# Recognition of an EthD family reductase by a minibinder

The target is an EthD family reductase from Actinomycetes.

Target sequence: MSVSFFAIYRVPEDKAAFDKSYFEQHVPIVAKWPGIVETRIHKVTQPLGGSPELHVITEIVFASKEDAMAALGSEPGKESAQDLASWGGDKFITLMLAEPVEL

Starting binder sequence: LREEVRRYARRLAELKREYRRNGRRDEAEYRRRVNEVFDALQSFLRENGYYQLSLKGIVKLFRFYGYLISDDDKEITDDDIDAIIDAILD

Structure prediction before any mutation:
Amino acid sequence: MSVSFFAIYRVPEDKAAFDKSYFEQHVPIVAKWPGIVETRIHKVTQPLGGSPELHVITEIVFASKEDAMAALGSEPGKESAQDLASWGGDKFITLMLAEPVEL
Amino acid sequence: LREEVRRYARRLAELKREYRRNGRRDEAEYRRRVNEVFDALQSFLRENGYYQLSLKGIVKLFRFYGYLISDDDKEITDDDIDAIIDAILD
Repeated sequence: MSVSFFAIYRVPEDKAAFDKSYFEQHVPIVAKWPGIVETRIHKVTQPLGGSPELHVITEIVFASKEDAMAALGSEPGKESAQDLASWGGDKFITLMLAEPVEL
Repeated sequence: LREEVRRYARRLAELKREYRRNGRRDEAEYRRRVNEVFDALQSFLRENGYYQLSLKGIVKLFRFYGYLISDDDKEITDDDIDAIIDAILD
């Protein structure tokens, strides 16, 4: 059963600074995670309602929950956590693992 | 709560010791048992109000998972288990 890791970020005070750190620094580190099947990153361009307001939605697809856990626990996973904390991105993040629902 | 988390972690370490003692036979069954206990630990944490682990805590927990399913034969000590618990609960 495939599993997606979601990292969802609230709107930061400085979007441009966030985007620079996230896309130029953080994403290349995350790309080193083992077992990635697919990565999808969306920047919210038009909020439609609800709270809190969100800025970036990242989905990383894995073949299994075990693969997702192994990636997060890997050395690149640790580097990702350290990087996020180094520029304060960890203040905005909500994390989850989710399974696709067949419609 | 800390004592229950310690019991789960000790159970997982014992599963790996048994697997190693048994010459690493039947890896699929070992992984199944590890996943079962690990899922129970995650459910326990969620049910007891720890439903939002820090990223640091998640990384530490999943590094322990990575050790369990790897070929690493380093012995896990009580100090290692306490460090994992501290990261998860703080």

All structures and binding outcomes here are computed predictions, not measurements, with each design judged by how a model scores its interface.

## Binder position 55 and the surrounding interface

The first mutant changes binder glutamine 42 to glutamate and leucine 55 to alanine. Gln42 grazes target Lys65 and Met69, while Leu55, on helix 3, rests against target Ala81 and Leu95. The mutant is a poorer predicted binder than the starting design, which remains the parent. No reliable binding pose emerges, perhaps because alanine is too short to cover this nonpolar patch.

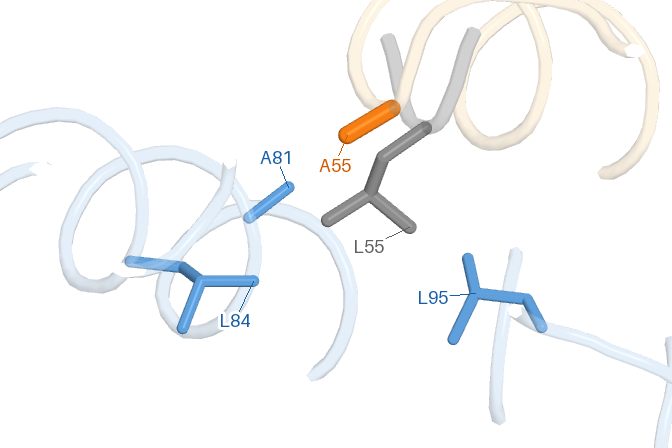
Leucine 55 to alanine, with the old side chain gray, the new one orange, and target Ala81, Leu84 and Leu95 blue. These views use one predicted model apiece and draw its polar contacts as dashes; a bond that most other predictions lack is treated as absent in the text.

Next, glutamine 42 to leucine on helix 2 is paired with glycine 66 to alanine on helix 3. Gln42 only brushes the target, and Gly66 has no consistent contact. This mutant is superior by the score and becomes the parent. Ala66 now meets target Gly73 and Leu55 gains target Leu84, although Arg63 loses a hydrogen bond to the backbone of target Ser74. Leu42 finds no lasting partner. Alanine may fill a small gap and stiffen its helix, but either substitution could be responsible.

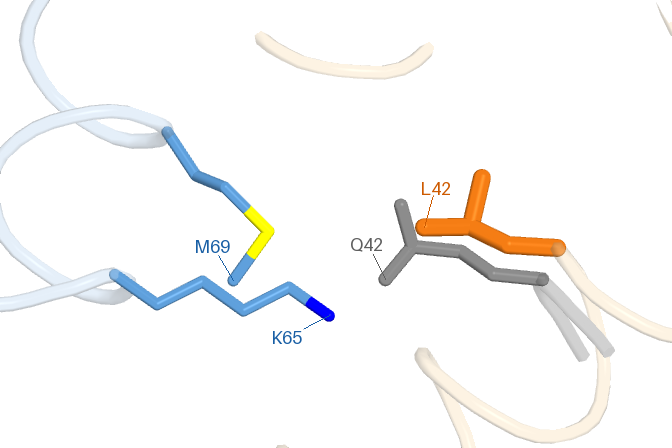
Glutamine 42 to leucine, beside target Lys65 and Met69.

Leucine 55 to asparagine and isoleucine 69 to asparagine both alter helix 3 of the binder. Leu55 lies against target Ala81 and Leu84, and Ile69 just reaches target Ala70. The pair is predicted to be severely damaging. The binder cannot be placed with confidence, plausibly because polar amides give up water without finding hydrogen bonds on these nonpolar side chains.

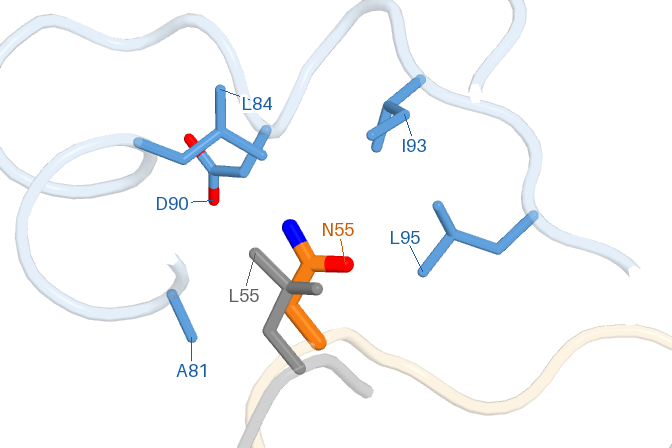
Leucine 55 to asparagine, near target Ala81, Leu84 and Leu95.

Another mutant combines leucine 55 to arginine with valine 59 to leucine. In the parent, Leu55 covers target Ala81 and Leu84, while Val59, a helical turn away, leans on target Lys78. The result is a much poorer predicted binder, and its pose is uncertain. Burying a charge at position 55 is a likely cost, and the longer Leu59 may add crowding.

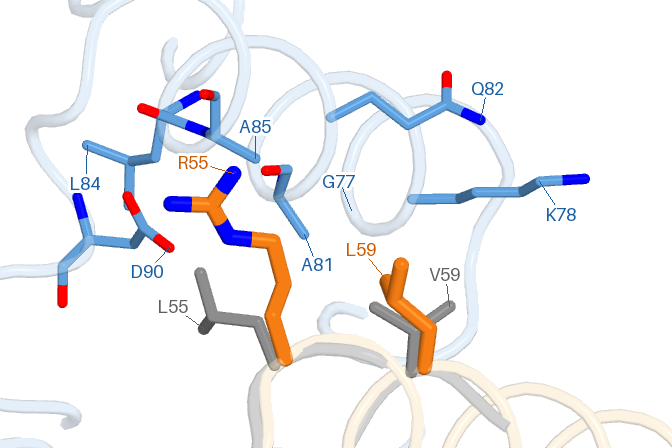
Leucine 55 to arginine and valine 59 to leucine, overlaid on the parent's pose near target Lys78, Ala81 and Leu84.

Arginine 31 to phenylalanine accompanies leucine 55 to tryptophan. Arg31, on helix 2, has no regular target partner, whereas Leu55 contacts target Ala81 and Leu84. By the score, the mutant is inferior. Phe31 stays unengaged, and Trp55 contacts target Ala81 and Leu95, giving up Leu84. The patch seems to select for shape as well as hydrophobicity.

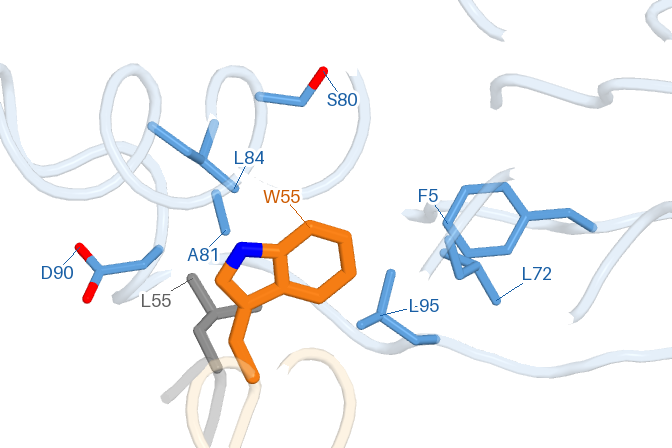
Leucine 55 to tryptophan, with target residues including Ala81, Leu84 and Leu95.

## Binder helix 3 along target residues 66 to 78

Phenylalanine 62 to tyrosine is tested with isoleucine 69 to leucine. The Phe62 ring sits on target Met69 and Leu72, and binder Ile69 skims target Ala70. This combination is far inferior by the score and yields no dependable pose. The added hydroxyl may be awkward on a nonpolar surface, though the reshaped side chain at binder position 69 could share the cost.

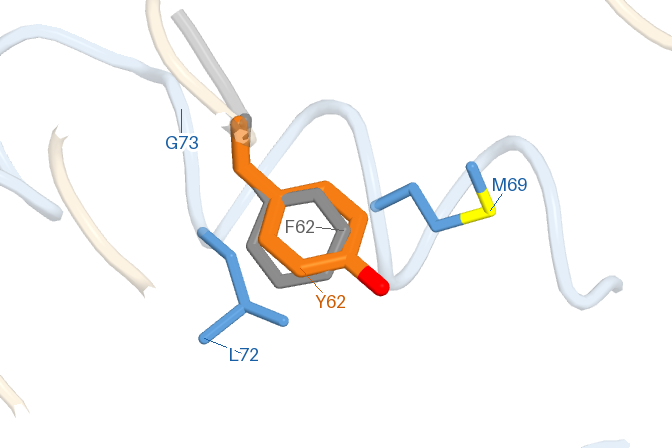
Phenylalanine 62 to tyrosine, facing target Met69, Leu72 and Gly73.

The next substitutions are arginine 31 to lysine, at a site without stable contact, and phenylalanine 62 to leucine, over target Met69 and Leu72. They are predicted to be tolerated, with about the same score, and the parent is kept. Leu62 retains both partners, Lys31 gains none, and Arg63 recovers its hydrogen bond to the backbone of target Ser74. Position 62 appears to need hydrophobic bulk more than aromaticity.

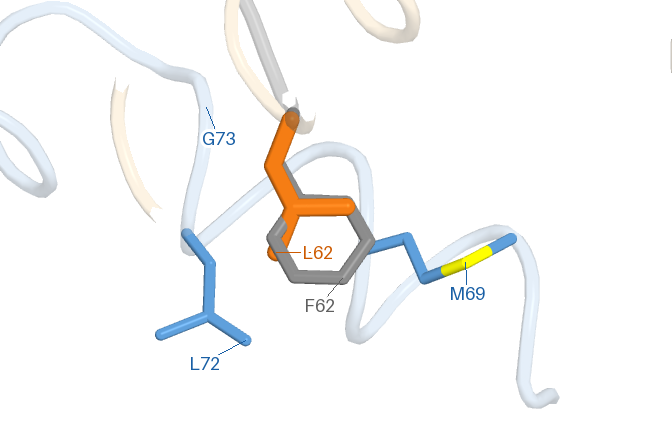
Phenylalanine 62 to leucine, beside target Met69, Leu72 and Gly73.

Arginine 63 to glutamine comes with alanine 66 to valine. Arg63 donates a hydrogen bond to the backbone of target Gly73, forms a salt bridge with target Glu75, and presses against Gly73 and the similarly charged target Lys78. Ala66 also touches Gly73. The mutant is a poorer predicted binder. It adopts a different pose, with Gln63 grazing target Leu95 and Val66 grazing target Ala81 and Asp90. Branched valine may be too bulky for the close approach to Gly73, although its effect cannot be separated from that of glutamine.

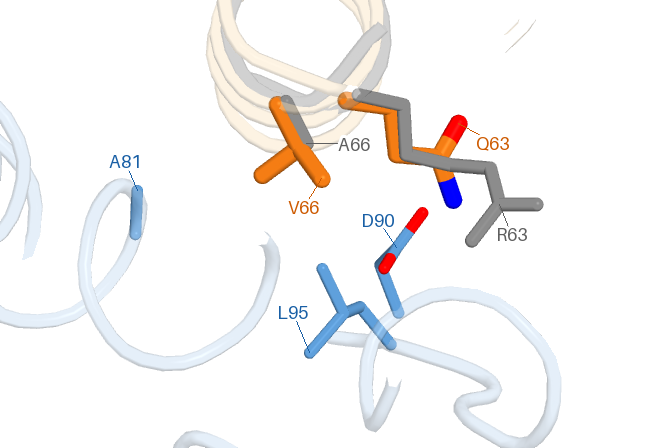
Arginine 63 to glutamine and alanine 66 to valine, with the parent overlaid on the new pose near target Ala81, Asp90 and Leu95.

Tyrosine 65 to valine and isoleucine 69 to asparagine follow. Binder Tyr65 spans target Glu66 and Met69, while Ile69 lightly touches target Ala70. The substitutions are predicted to be damaging, and the model settles on no clear arrangement. Valine probably cannot replace the broad face of the ring.

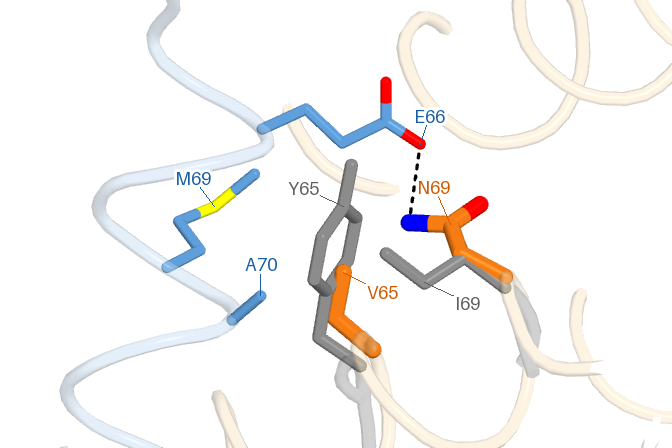
Tyrosine 65 to valine and isoleucine 69 to asparagine, opposite target Glu66, Met69 and Ala70.

Alanine 9 to leucine, on helix 1, is combined with arginine 63 to glycine. Ala9 has no consistent target contact, whereas Arg63 engages target Gly73, Glu75 and Lys78. The mutant is a much better predicted binder and takes over as parent. Leu9 makes no lasting contact, Gly63 merely brushes target Gly73 and Lys78, and Tyr65 gains target Ala70. Relief of crowding and of repulsion from Lys78 may outweigh the lost salt bridge and hydrogen bond. Glutamine also removes the charge, but it is larger and is tested only alongside Val66. Leu9 could also contribute through the binder's own fold.

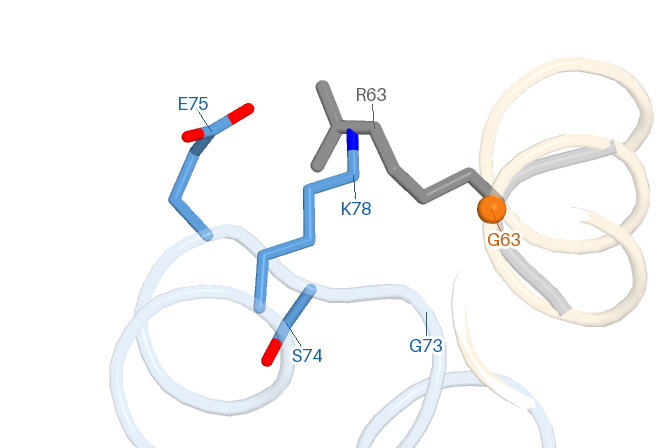
Arginine 63 to glycine, near target Gly73, Ser74, Glu75 and Lys78.

On this parent, leucine 42 to arginine joins phenylalanine 62 to tyrosine. Leu42 now lies just within reach of target Lys65 and Met69, and Phe62 covers target Met69 and Leu72. The score rates the mutant inferior. Tyr62 preserves the ring's contacts, while Arg42 brings a positive charge close to Lys65. Both repulsion and a partly buried hydroxyl are plausible penalties.

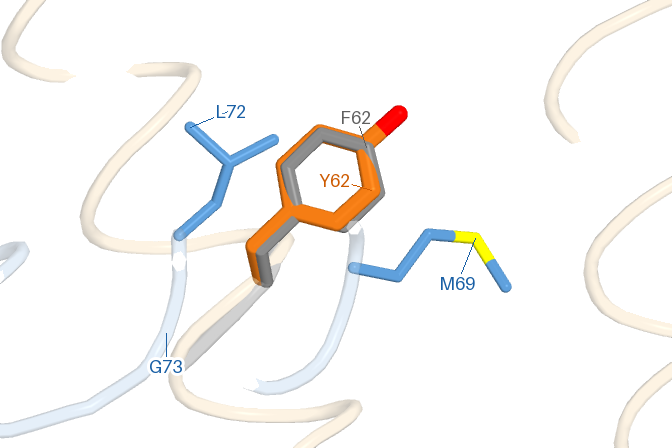
Phenylalanine 62 to tyrosine, with target Met69, Leu72 and Gly73.

## The binder loop after helix 3

Aspartate 72 to glutamate and aspartate 73 to valine alter two binder loop residues that lack persistent target contacts. The mutant is about equal by the score, so the parent stays. Neither new residue engages the target, which suggests that the interface is fairly indifferent to these side chains.

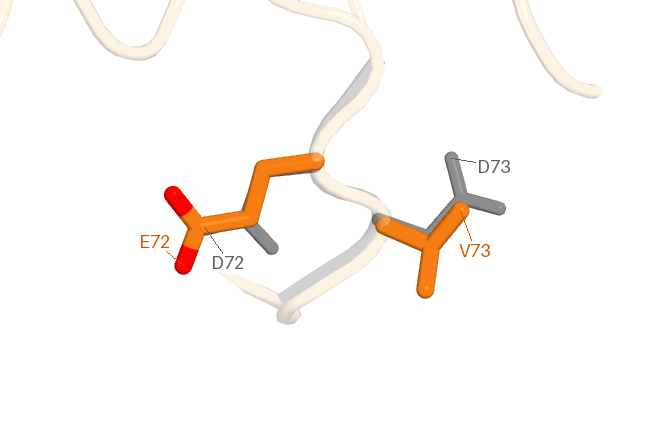
Aspartate 72 to glutamate and aspartate 73 to valine, with no target residue near enough to draw.

## Binder helices 2 and 3 around target Met69

Phenylalanine 38 to valine and tyrosine 65 to glutamine replace two binder rings. Phe38 reaches target Met69 from helix 2, and Tyr65 covers target Met69 and Ala70 from helix 3. The predicted damage is large. Val38 loses contact, Gln65 keeps only Met69, and the pose shifts. Leu55 picks up target Leu95 and Val59 picks up target Leu72 and Ala81, but Asn35 leaves target Glu66 and Ala66 leaves target Gly73. Together, the two rings probably hold the binder in register.

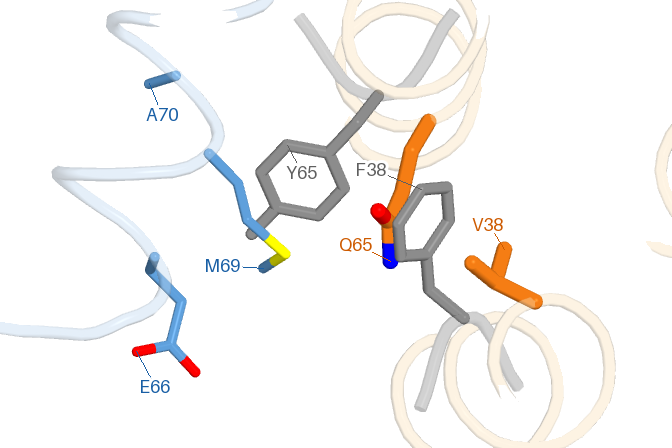
Tyrosine 65 to glutamine and phenylalanine 38 to valine, around target Glu66, Met69 and Ala70.

Isoleucine 58 to tyrosine is paired with tyrosine 65 to arginine. Ile58, on helix 3, rests on target Leu95, and Tyr65 on target Met69 and Ala70. This is a far poorer predicted binder, with no trustworthy pose. Tyr58 may be too large for its space, and flexible, charged Arg65 may cover the target's helix poorly.

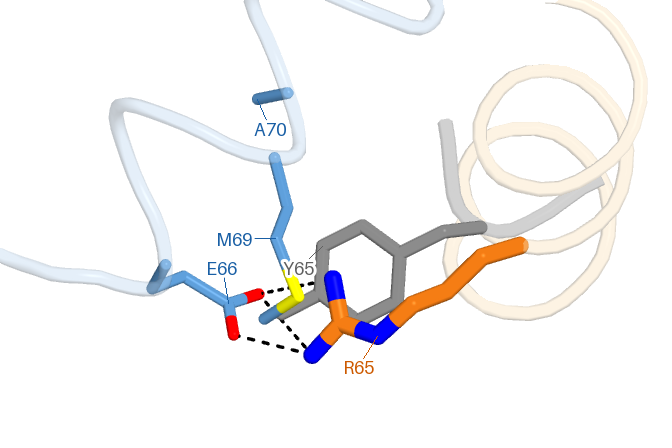
Tyrosine 65 to arginine, near target Glu66, Met69 and Ala70.

The next mutant carries leucine 42 to methionine and phenylalanine 62 to serine. Leu42 skirts target Lys65 and Met69, while Phe62 lies on target Met69 and Leu72. The pair is predicted to be highly damaging. Met42 has no stable partner, and Ser62 still meets both Met69 and Leu72. Elsewhere, target Glu66 trades its contact with binder Asn35 for one with Ile69 and a salt bridge with Arg31. Binder Ala66 moves from target Gly73 to target Ala70, which Tyr65 releases. Small, polar serine probably buries much less nonpolar surface, even with the same neighbours.

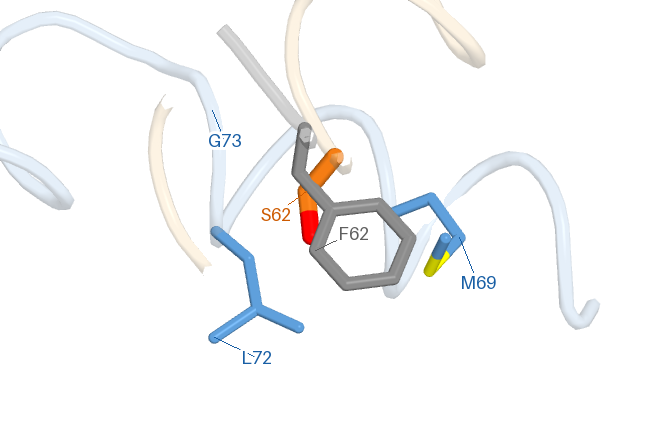
Phenylalanine 62 to serine, opposite target Met69, Leu72 and Gly73.

Asparagine 35 to tyrosine, on helix 2, accompanies isoleucine 69 to methionine. Asn35 rests against target Glu66, and Ile69 has a glancing contact with target Ala70. The mutant is inferior by the score. Tyr35 reaches both Glu66 and Met69 of the target, while the binder's new methionine holds no regular contact. These contacts do not readily explain the decline.

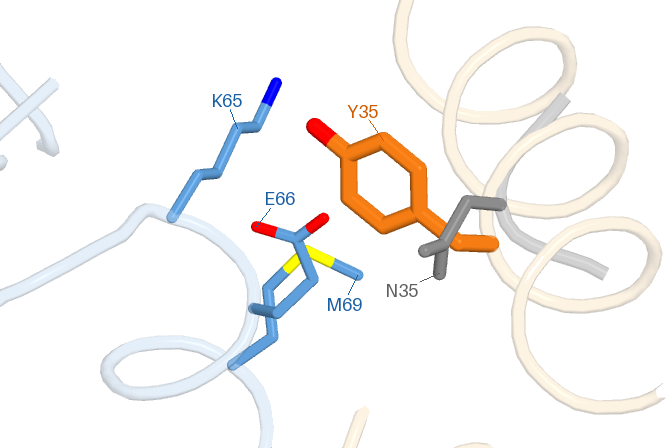
Asparagine 35 to tyrosine, beside target Lys65, Glu66 and Met69.

## Binder helix 2 and the adjoining loop

Arginine 46 to glutamine, on helix 2, and tyrosine 51 to glycine, in the following loop, change residues with no sustained target contact. The pair is predicted to be advantageous, and the mutant becomes the parent. Neither replacement engages the target, so contacts offer no explanation. Glycine might ease the turn into helix 3, or the lower positive charge might help.

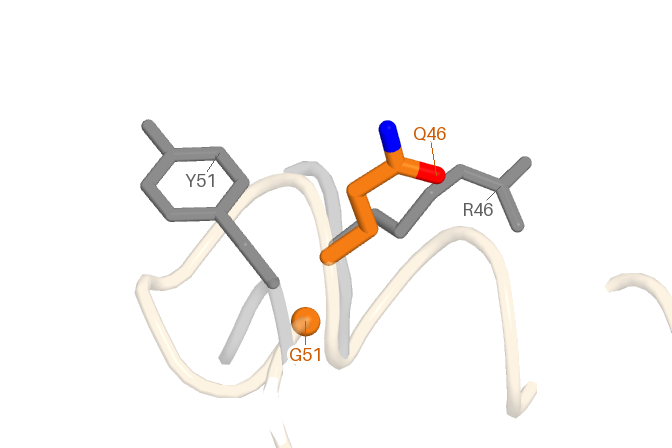
Arginine 46 to glutamine and tyrosine 51 to glycine, with no target residue close enough to show.

Aspartate 39 to proline is combined with isoleucine 69 to glutamine. Asp39 forms a salt bridge with target Lys65, and binder Ile69 brushes target Ala70. By the score, this mutant is greatly inferior. Pro39 scarcely reaches Lys65, and Gln69 has no lasting partner. The lost charge pair is a likely cost, and proline, lacking a backbone amide hydrogen, may also distort helix 2.

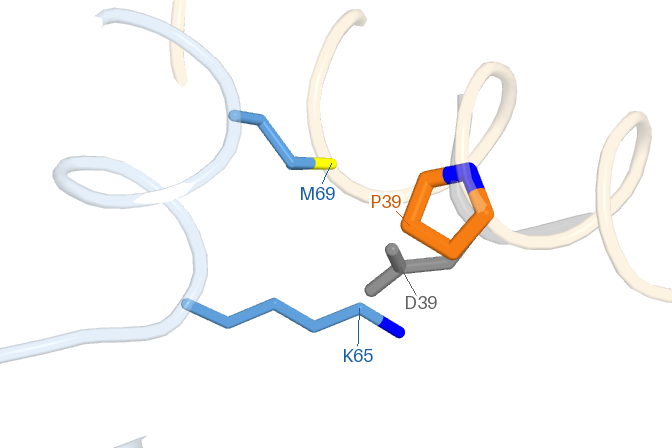
Aspartate 39 to proline, near target Lys65 and Met69.

Arginine 31 to methionine comes with leucine 42 to lysine. Arg31 has no consistent contact, while Leu42 borders target Lys65 and Met69. The mutant is a much poorer predicted binder and cannot be positioned reliably. Repulsion between Lys42 and target Lys65 would agree with the Arg42 mutant, though neither isolates the effect.

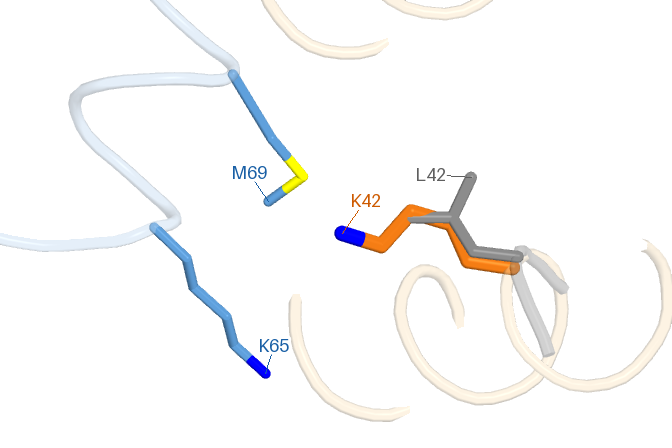
Leucine 42 to lysine, beside target Lys65 and Met69.

## The whole interface

The best design carries alanine 9 to leucine, glutamine 42 to leucine, arginine 46 to glutamine, tyrosine 51 to glycine, arginine 63 to glycine and glycine 66 to alanine. It is a far better predicted binder than the starting design, and its interface is modelled with confidence.

Final binder sequence: LREEVRRYLRRLAELKREYRRNGRRDEAEYRRRVNEVFDALLSFLQENGYGQLSLKGIVKLFGFYAYLISDDDKEITDDDIDAIIDAILD

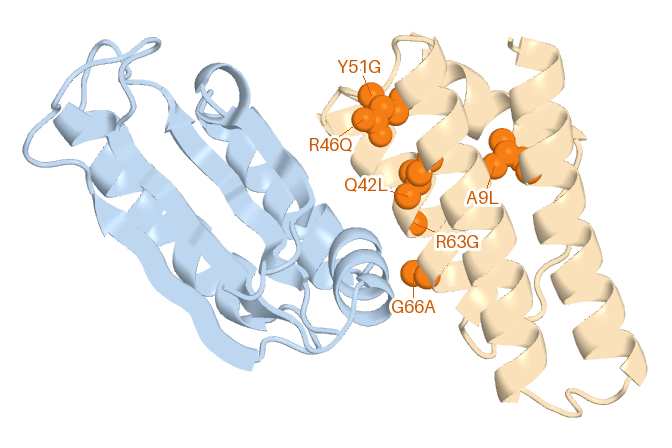
The final complex, with the target pale blue, the binder pale orange, and side chains that differ from the start as orange spheres.

Because every mutant carries two substitutions, preferences at single positions are inferences. The predictions favor a mostly hydrophobic face centred on target Met69. Binder Phe38 and Tyr65 supply broad rings there, with Tyr65 also covering target Glu66 and Ala70, and position 62 takes phenylalanine or leucine against target Met69 and Leu72. Leucine is the preferred residue among those tried at position 55, facing target Ala81 and Leu84. Val59 rests on target Lys78, and Asp39 provides a negative charge for target Lys65.

Near target Gly73, the predictions favor small residues, glycine at binder position 63 and alanine at 66, even at the price of a salt bridge. They disfavor polar, very small or oversized side chains at 55, hydroxyl groups at 62, loss of the rings at 38 and 65, positive charge at 42, and proline at 39 within helix 2.